# Tuning a minibinder against a DUF6318 domain-containing protein

The surface covered by this 70-residue binder combined helices, strands and loops of its target, a DUF6318 domain-containing protein from Intrasporangiaceae. It offered aromatic rings and aliphatic side chains, with charged groups scattered among them. Every structure and outcome here came from a model's prediction of the interface, and none from a laboratory measurement.

Target sequence: MQIPEAARAHTEAGAEAFVKFYMETANRAWVEPNATLLPPLSDSGCLSCQEIQKTAVALVRDGQHYESSPVTVTRVAAFDGAPKGQQYVRLFMTQHRVNVVDTAGKVVLTDPKQSLARTAGVIWKETSWRMYGIAD

Starting binder, the first parent sequence: RINFTFVNKEEVLKKAEELIKKYEGYSEEERMEKFLELFMQNGVPAYNLEAKGAKTKKDMFEYLLKYLNR

Predicted complex (target, then binder):
């Protein structure tokens, strides 16, 4: 899996692009499904990343998937205050009403539609960003 | 179901106590940075603490307790 060139820049814009790419990759992990896509983008201490990853693992294990991408990122905005080597990014998303289906196409669960705002913390590790936290 | 924020109250409190011990010999500024990182790692909003006047390990721990009990 390849991180876009824009998301590989050690800049505020690069951090914003990385957060968008992380969420696009989470959609892929849930839709395919594919539990190998998110760990390379995550820092080991990120508890929210672990929860996002657990959903992909469960989908693979149970033969289920999201019928379409459940999340659209509507806005990202980097802002100051993070420790050295880190960057906060405010993240606005729409969670769409999307079914989870099994291999027979039977609906097992439907997620609600909602608008969400979160703060992502990203950390620069040698040559790339990693997600290290997501908070309200 | 998708969960973008996850907080384990007992675990983050334990980690905060361990952080205080581990960095006892460090400057207040270095410890503050470690608290900010720990909070974000555990889904606790850290990004307005300077604006709220949080400067000491006591302030950080009090913030954490207030947040966890909200």
């Amino acid at each position: 899996m390849q991180i876009p060139e824009a998301a590989r820049a050690h800049t505020e814009a690069g951090a914003e692009a990385f957060v968008k790419f992380y969420m696009e990759t989470a959609n892929r992990a849930w839709v395919e499904p594919n539990a190998t896509l998110l760990p390379p983008l995550s820092d080991s201490g990120c508890l929210s990343c672990q929860e996002i990853q657990k959903t992909a693992v469960a989908l693979v294990r149970d033969g289920q998937h999201y019928e379409s991408s459940p999340v659209t990122v509507t806005r990202v905005a980097a802002f100051d205050g993070a420790p050295k080597g880190q960057q906060y990014v405010r993240l606005f998303m729409t969670q769409h009403r999307v079914n989870v289906v099994d291999t027979a196409g039977k609906v097992v669960l439907t997620d609600p539609k909602q608008s969400l705002a979160r703060t992502a913390g990203v950390i620069w590790k040698e040559t790339s960003w990693r997600m290290y936290g997501i908070a309200d | 179901r998708i969960n973008f924020t996850f907080v384990n109250k007992e675990e983050v409190l334990k980690k905060a106590e361990e952080l205080i011990k581990k960095y006892e010999g460090y400057s207040e500024e270095e410890r503050m940075e470690k608290f900010l990182e720990l909070f974000m790692q555990n889904g606790v909003p850290a990004y307005n603490l300077e604006a709220k006047g949080a400067k000491t390990k006591k302030d950080m721990f009090e913030y954490l307790l207030k947040y966890l009990n909200r």

Each trial was compared with the parent sequence, the best design up to that point. Substitutions and positions refer to the binder, and names such as Y88 refer to the target unless marked otherwise.

## L to R at position 36, Q to D at 41, Y to K at 47

The leucine lay against P83. The glutamine touched G45 and made a backbone hydrogen bond with L47. The tyrosine contacted F79, Y88, T119 and D136, hydrogen-bonding to R90 and the D136 backbone.

By the model, this variant was far less likely to bind. No reliable pose emerged, though lysine near R90 may have been repelled.

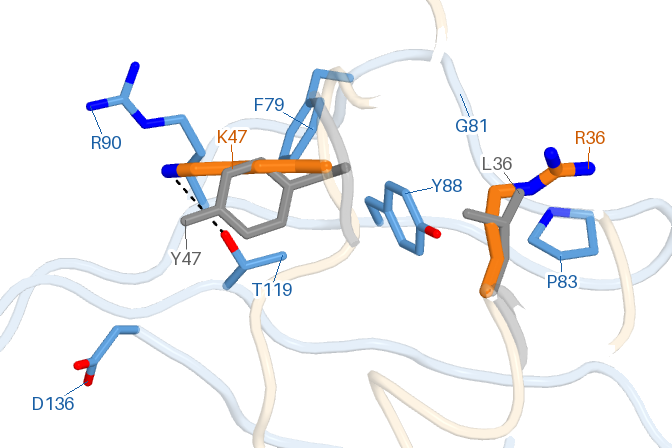
Y to K at 47 and L to R at 36 near F79, P83 and R90, with old side chains gray, new ones orange and target residues blue. In every panel, a dashed line is a polar contact in that particular model; the discussion ignores those that don't recur across predictions.

## I to R at position 2, F to M at 4, Y to N at 47

In the binder's N-terminal loop, isoleucine touched W30, Y66 and P70, while phenylalanine met M23, W30, V71, M93 and L116. The tyrosine, in helix 3, bonded to R90.

Predicted binding became less likely. Arginine reached only Q95, methionine only I52 and M93, and asparagine lost the tyrosine's hydrogen bonds. Reduced hydrophobic coverage probably contributed.

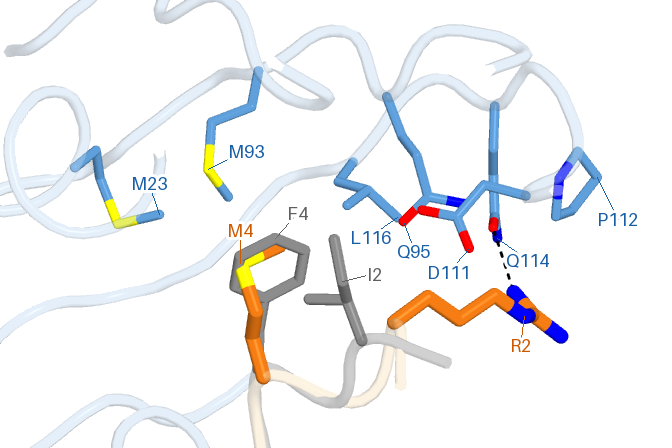
F to M at 4 and I to R at 2, with M23, M93 and Q95.

## F to K at position 6, E to L at 33, P to Y at 45

The phenylalanine rested on L47 and E51, the glutamate on P83, and the proline on A135.

The model judged binding much less likely. Lysine kept only E51, leucine kept P83, and tyrosine reached F79, Y88 and T119. Losing proline's rigidity may have unsettled its loop.

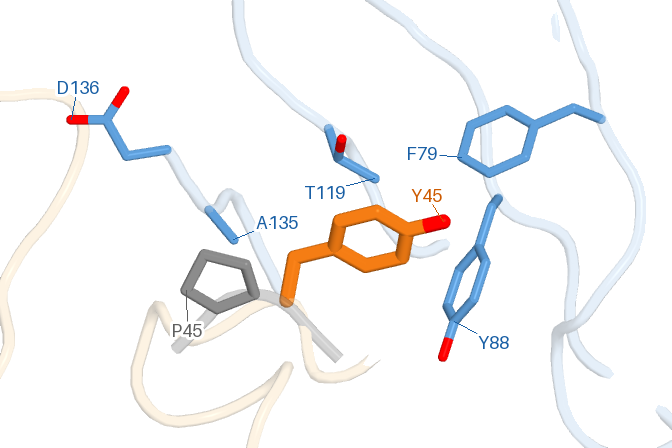
P to Y at 45, with F79, Y88 and A135.

## M to V at position 40, Y to N at 67

From helix 2, the methionine reached Y88, T119, Y132 and A135. The tyrosine grazed D136.

Modelled chances of binding fell sharply, and no dependable pose remained. Valine, short and ill suited to helices, probably could not span that patch.

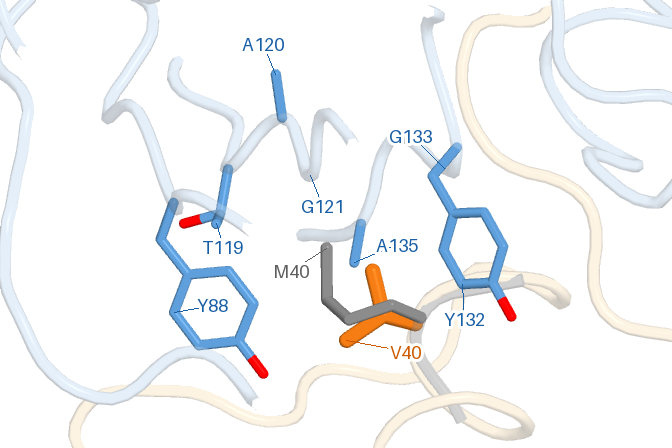
M to V at 40, with Y88, Y132 and A135.

## F to I at position 4, E to T at 33, E to Q at 37

The phenylalanine occupied the hydrophobic patch around M93, and the glutamates touched P83 and Y132 respectively.

This variant was about as likely to bind, by the model, and was not kept. Isoleucine contacted M93 and I134, threonine retained P83, and glutamine kept Y132 while bonding to Q86. Gains may have offset losses.

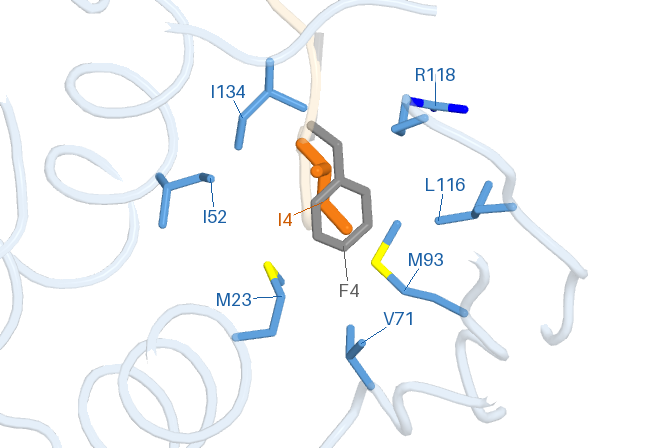
F to I at 4, with M23, M93 and I134.

## F to M at position 4, M to N at 40, P to N at 45

These residues had covered the M93 patch, the Y88 and Y132 rings, and A135, respectively.

Binding looked far less likely to the model. The pose shifted, and although the new methionine stayed on M93, asparagine at 40 offered only a hydrogen bond to Y88, probably a poor exchange for nonpolar packing.

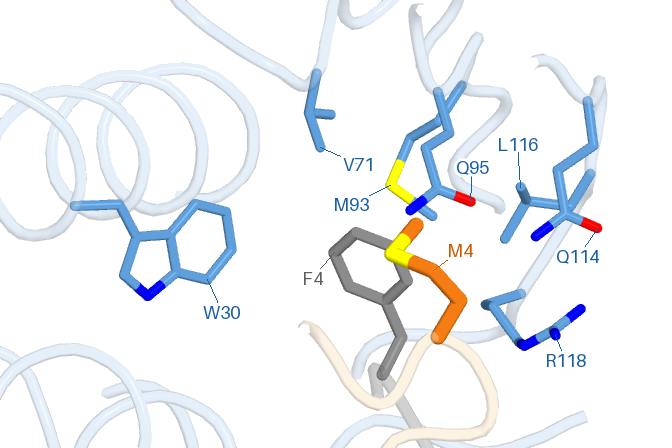
F to M at 4, with V71, M93 and L116.

## I to V at position 2, A to K at 46

The isoleucine lay on W30, Y66 and P70, and the alanine brushed Y88.

The computed likelihood of binding dropped steeply. Valine kept all three partners and lysine found no stable one. Binder P45 lost A135, but the contacts did not explain so large a drop.

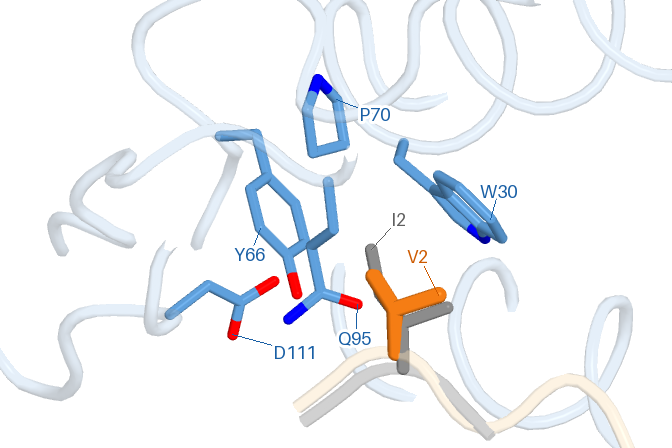
I to V at 2, with W30, Y66 and P70.

## I to F at position 2, E to A at 37, G to D at 43

The isoleucine sat against W30 and the glutamate against Y132, while the loop glycine skimmed I134, A135 and D136.

The model made this one far less likely to bind and could not place it confidently. Aspartate near D136 may have been repelled.

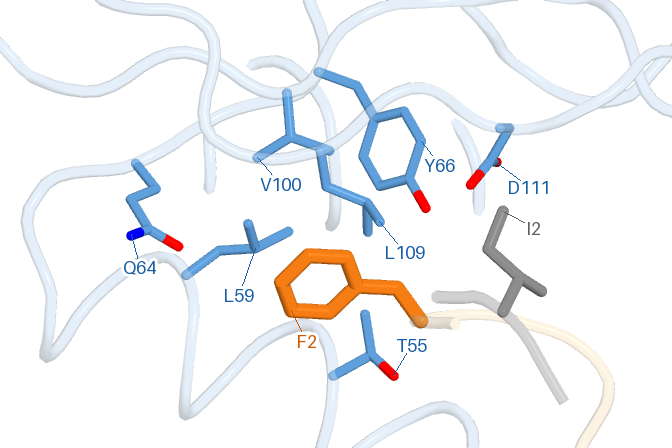
I to F at 2, with Y66, L109 and D111.

## F to M at position 4, Y to I at 47

One ring had covered the M93 patch, and the other had lain on F79 and Y88.

Without them, predicted binding was much less likely. Methionine touched M23, I52 and M93, but isoleucine kept only F79, suggesting that hydrophobicity alone did not suffice at 47.

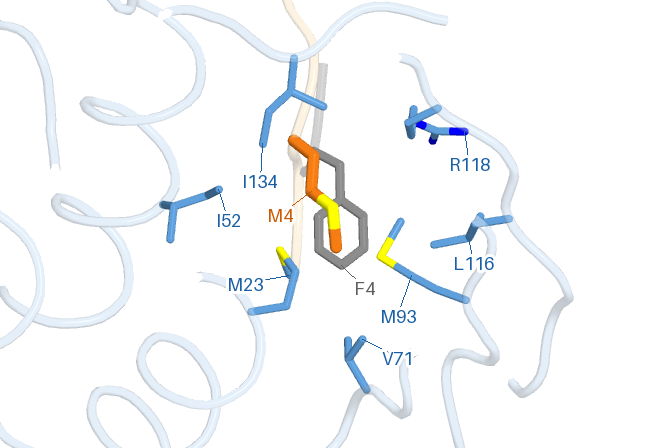
F to M at 4, with M23, I52 and M93.

## F to I at position 4, E to I at 33, P to L at 45

The original residues contacted the M93 patch, P83 and A135, respectively.

The variant came out far less likely to bind in the model, with no trustworthy pose. Isoleucine at 4 had been tolerated earlier, so suspicion fell on the other substitutions.

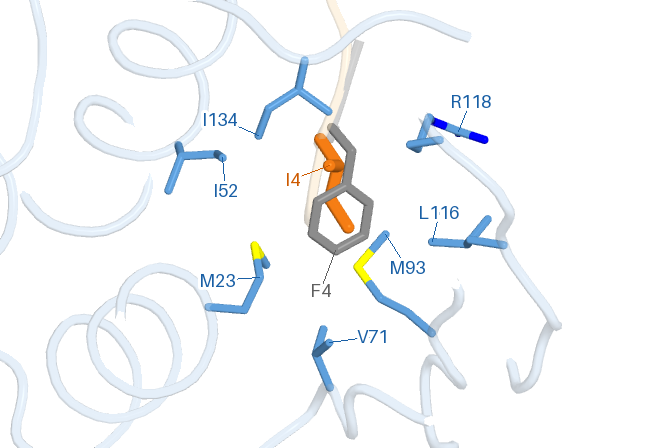
F to I at 4, with V71, M93 and L116.

## T to Y at position 5, Y to D at 47

The threonine hydrogen-bonded to R118 and D136, and the tyrosine to R90 and the D136 backbone.

Modelled chances of binding hardly moved, and the parent sequence stayed. The new tyrosine leaned on D136, and aspartate still touched F79 and Y88. Those hydrogen bonds were apparently dispensable in this combination.

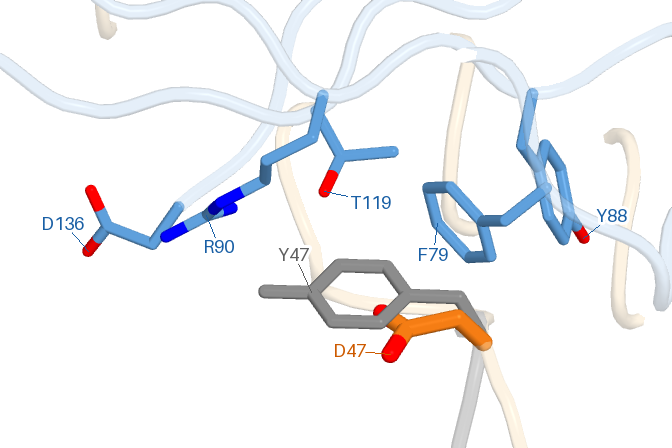
Y to D at 47, with F79, Y88 and R90.

## G to V at position 43, Y to M at 47

The glycine lay close to A135, and the tyrosine against F79 and Y88.

According to the model, binding became far less likely. The pose moved, valine only grazed A135, and methionine held no lasting contact. A branched residue may have strained the loop.

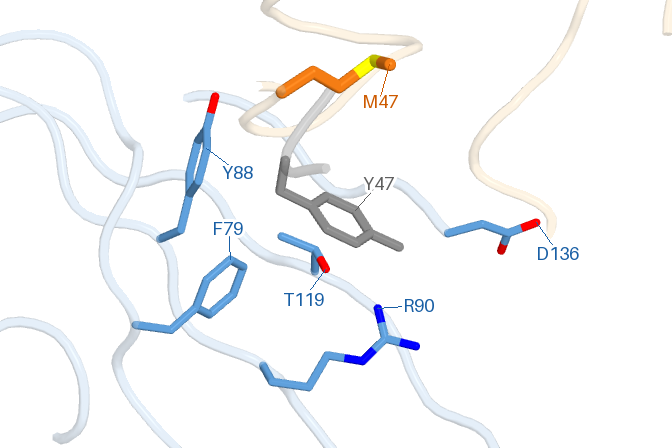
Y to M at 47, with F79, Y88 and D136.

## I to E at position 2, E to K at 37, Q to R at 41

The isoleucine touched W30, Y66 and P70, the glutamate Y132, and the glutamine G45 and L47.

This trio was predicted to be much less likely to bind, and its placement was uncertain. Glutamate plausibly suited the hydrophobic site at 2 poorly.

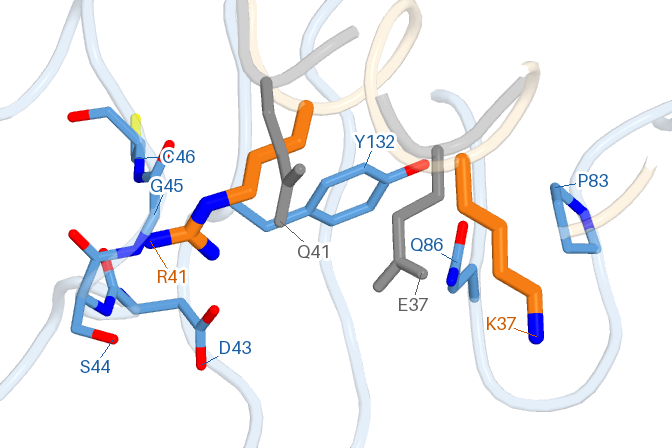
Q to R at 41 and E to K at 37, overlaid on the parent sequence's pose, with G45 and Y132.

## N to V at position 8, M to T at 40

The asparagine brushed L47, while the methionine spanned Y88, Y132 and A135.

The model rated binding far less likely and gave no convincing pose. Threonine, like valine, was probably too short.

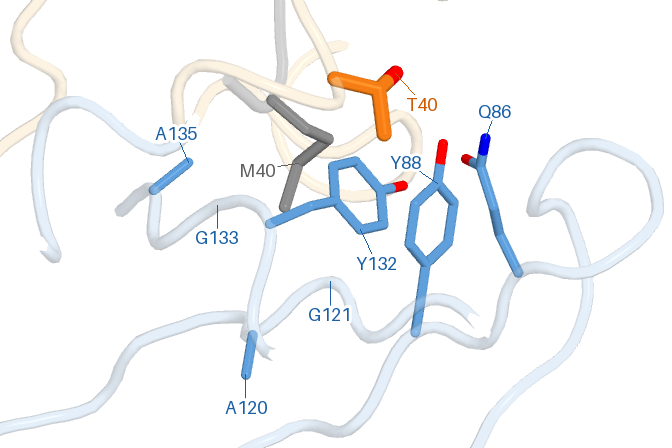
M to T at 40, overlaid on the parent sequence's pose, with Y88, Y132 and A135.

## F to K at position 6, L to K at 36

The phenylalanine lay on L47 and E51, and the leucine on P83.

This pair was more likely to bind, by the model, and became the parent sequence. Lysine at 6 kept both partners and added a backbone hydrogen bond to S48, which position 4 gave up. Lysine at 36 kept P83 and bonded to the G81 backbone, and binder N3 bonded to E51.

Lysine's hydrocarbon stem probably preserved packing while its charged tip suited polar neighbors. The same substitution at 6 had appeared in a much poorer variant, so its effect could not be separated from its companions'.

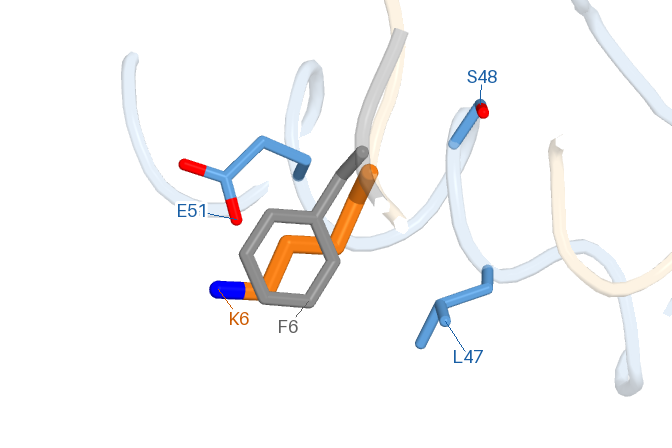
F to K at 6, with L47, S48 and E51.

## K to I at position 6, G to V at 43

The lysine engaged L47, S48 and E51, and the glycine skimmed S48, I134 and A135.

Against the new parent sequence, predicted binding was far less likely, and no firm pose was found. Valine may have crowded the loop, or the charge beside E51 may have been missed.

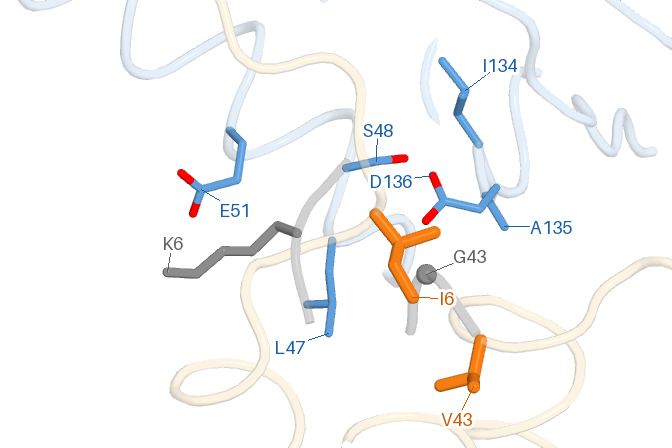
K to I at 6 and G to V at 43, with L47, E51 and A135.

## M to K at position 32, Y to H at 47, K to E at 66

Only the tyrosine had steady target contacts, including F79, Y88, T119 and its bonds to R90 and D136.

The model found this variant more likely to bind, and it was carried forward. Histidine kept F79, Y88, T119 and the D136 backbone bond, exchanging the R90 bond for one to T119. Binder Y67 gained a bond to D136. A smaller polar ring may have fitted better, though the other two substitutions, still without steady contacts, could have helped indirectly.

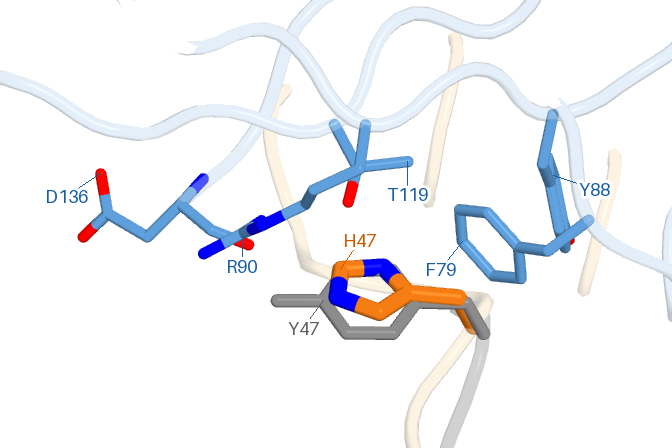
Y to H at 47, with F79, Y88, T119 and D136.

## The resulting design and the target's preferences

That variant was the best overall, carrying lysines at 6, 32 and 36, histidine at 47 and glutamate at 66. Its interface was confidently predicted, and by the model it was far more likely to bind than the starting design.

Final binder: RINFTKVNKEEVLKKAEELIKKYEGYSEEERKEKFKELFMQNGVPAHNLEAKGAKTKKDMFEYLLEYLNR

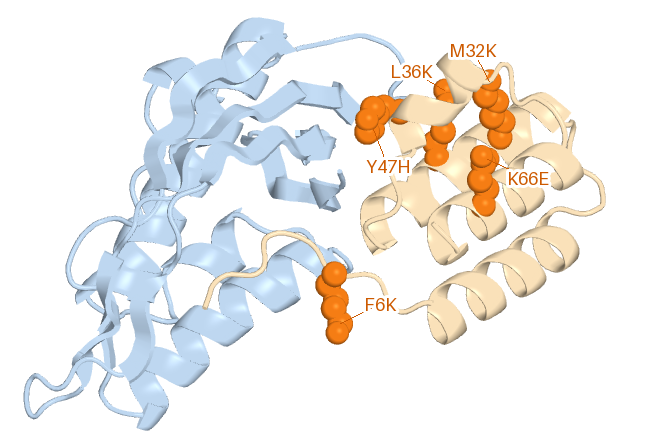
The final complex, with the target pale blue, the binder pale orange and substituted side chains as orange spheres.

Because substitutions always came in groups, each preference remained an inference. The predictions favored hydrophobic anchors: isoleucine at 2 against W30, Y66 and P70, phenylalanine or possibly isoleucine at 4 against M93, and a long methionine at 40 across Y88, Y132 and A135. They also favored side chains that combined packing with polarity: lysines at 6 and 36, beside E51 and G81, and histidine at 47 against F79, Y88 and T119. Tyrosine or aspartate at 47 also appeared tolerable.

The predictions disfavored charge at 2 or 41, short side chains at 40, aliphatic residues at 47, and any tested replacement of the loop's glycine at 43 or proline at 45.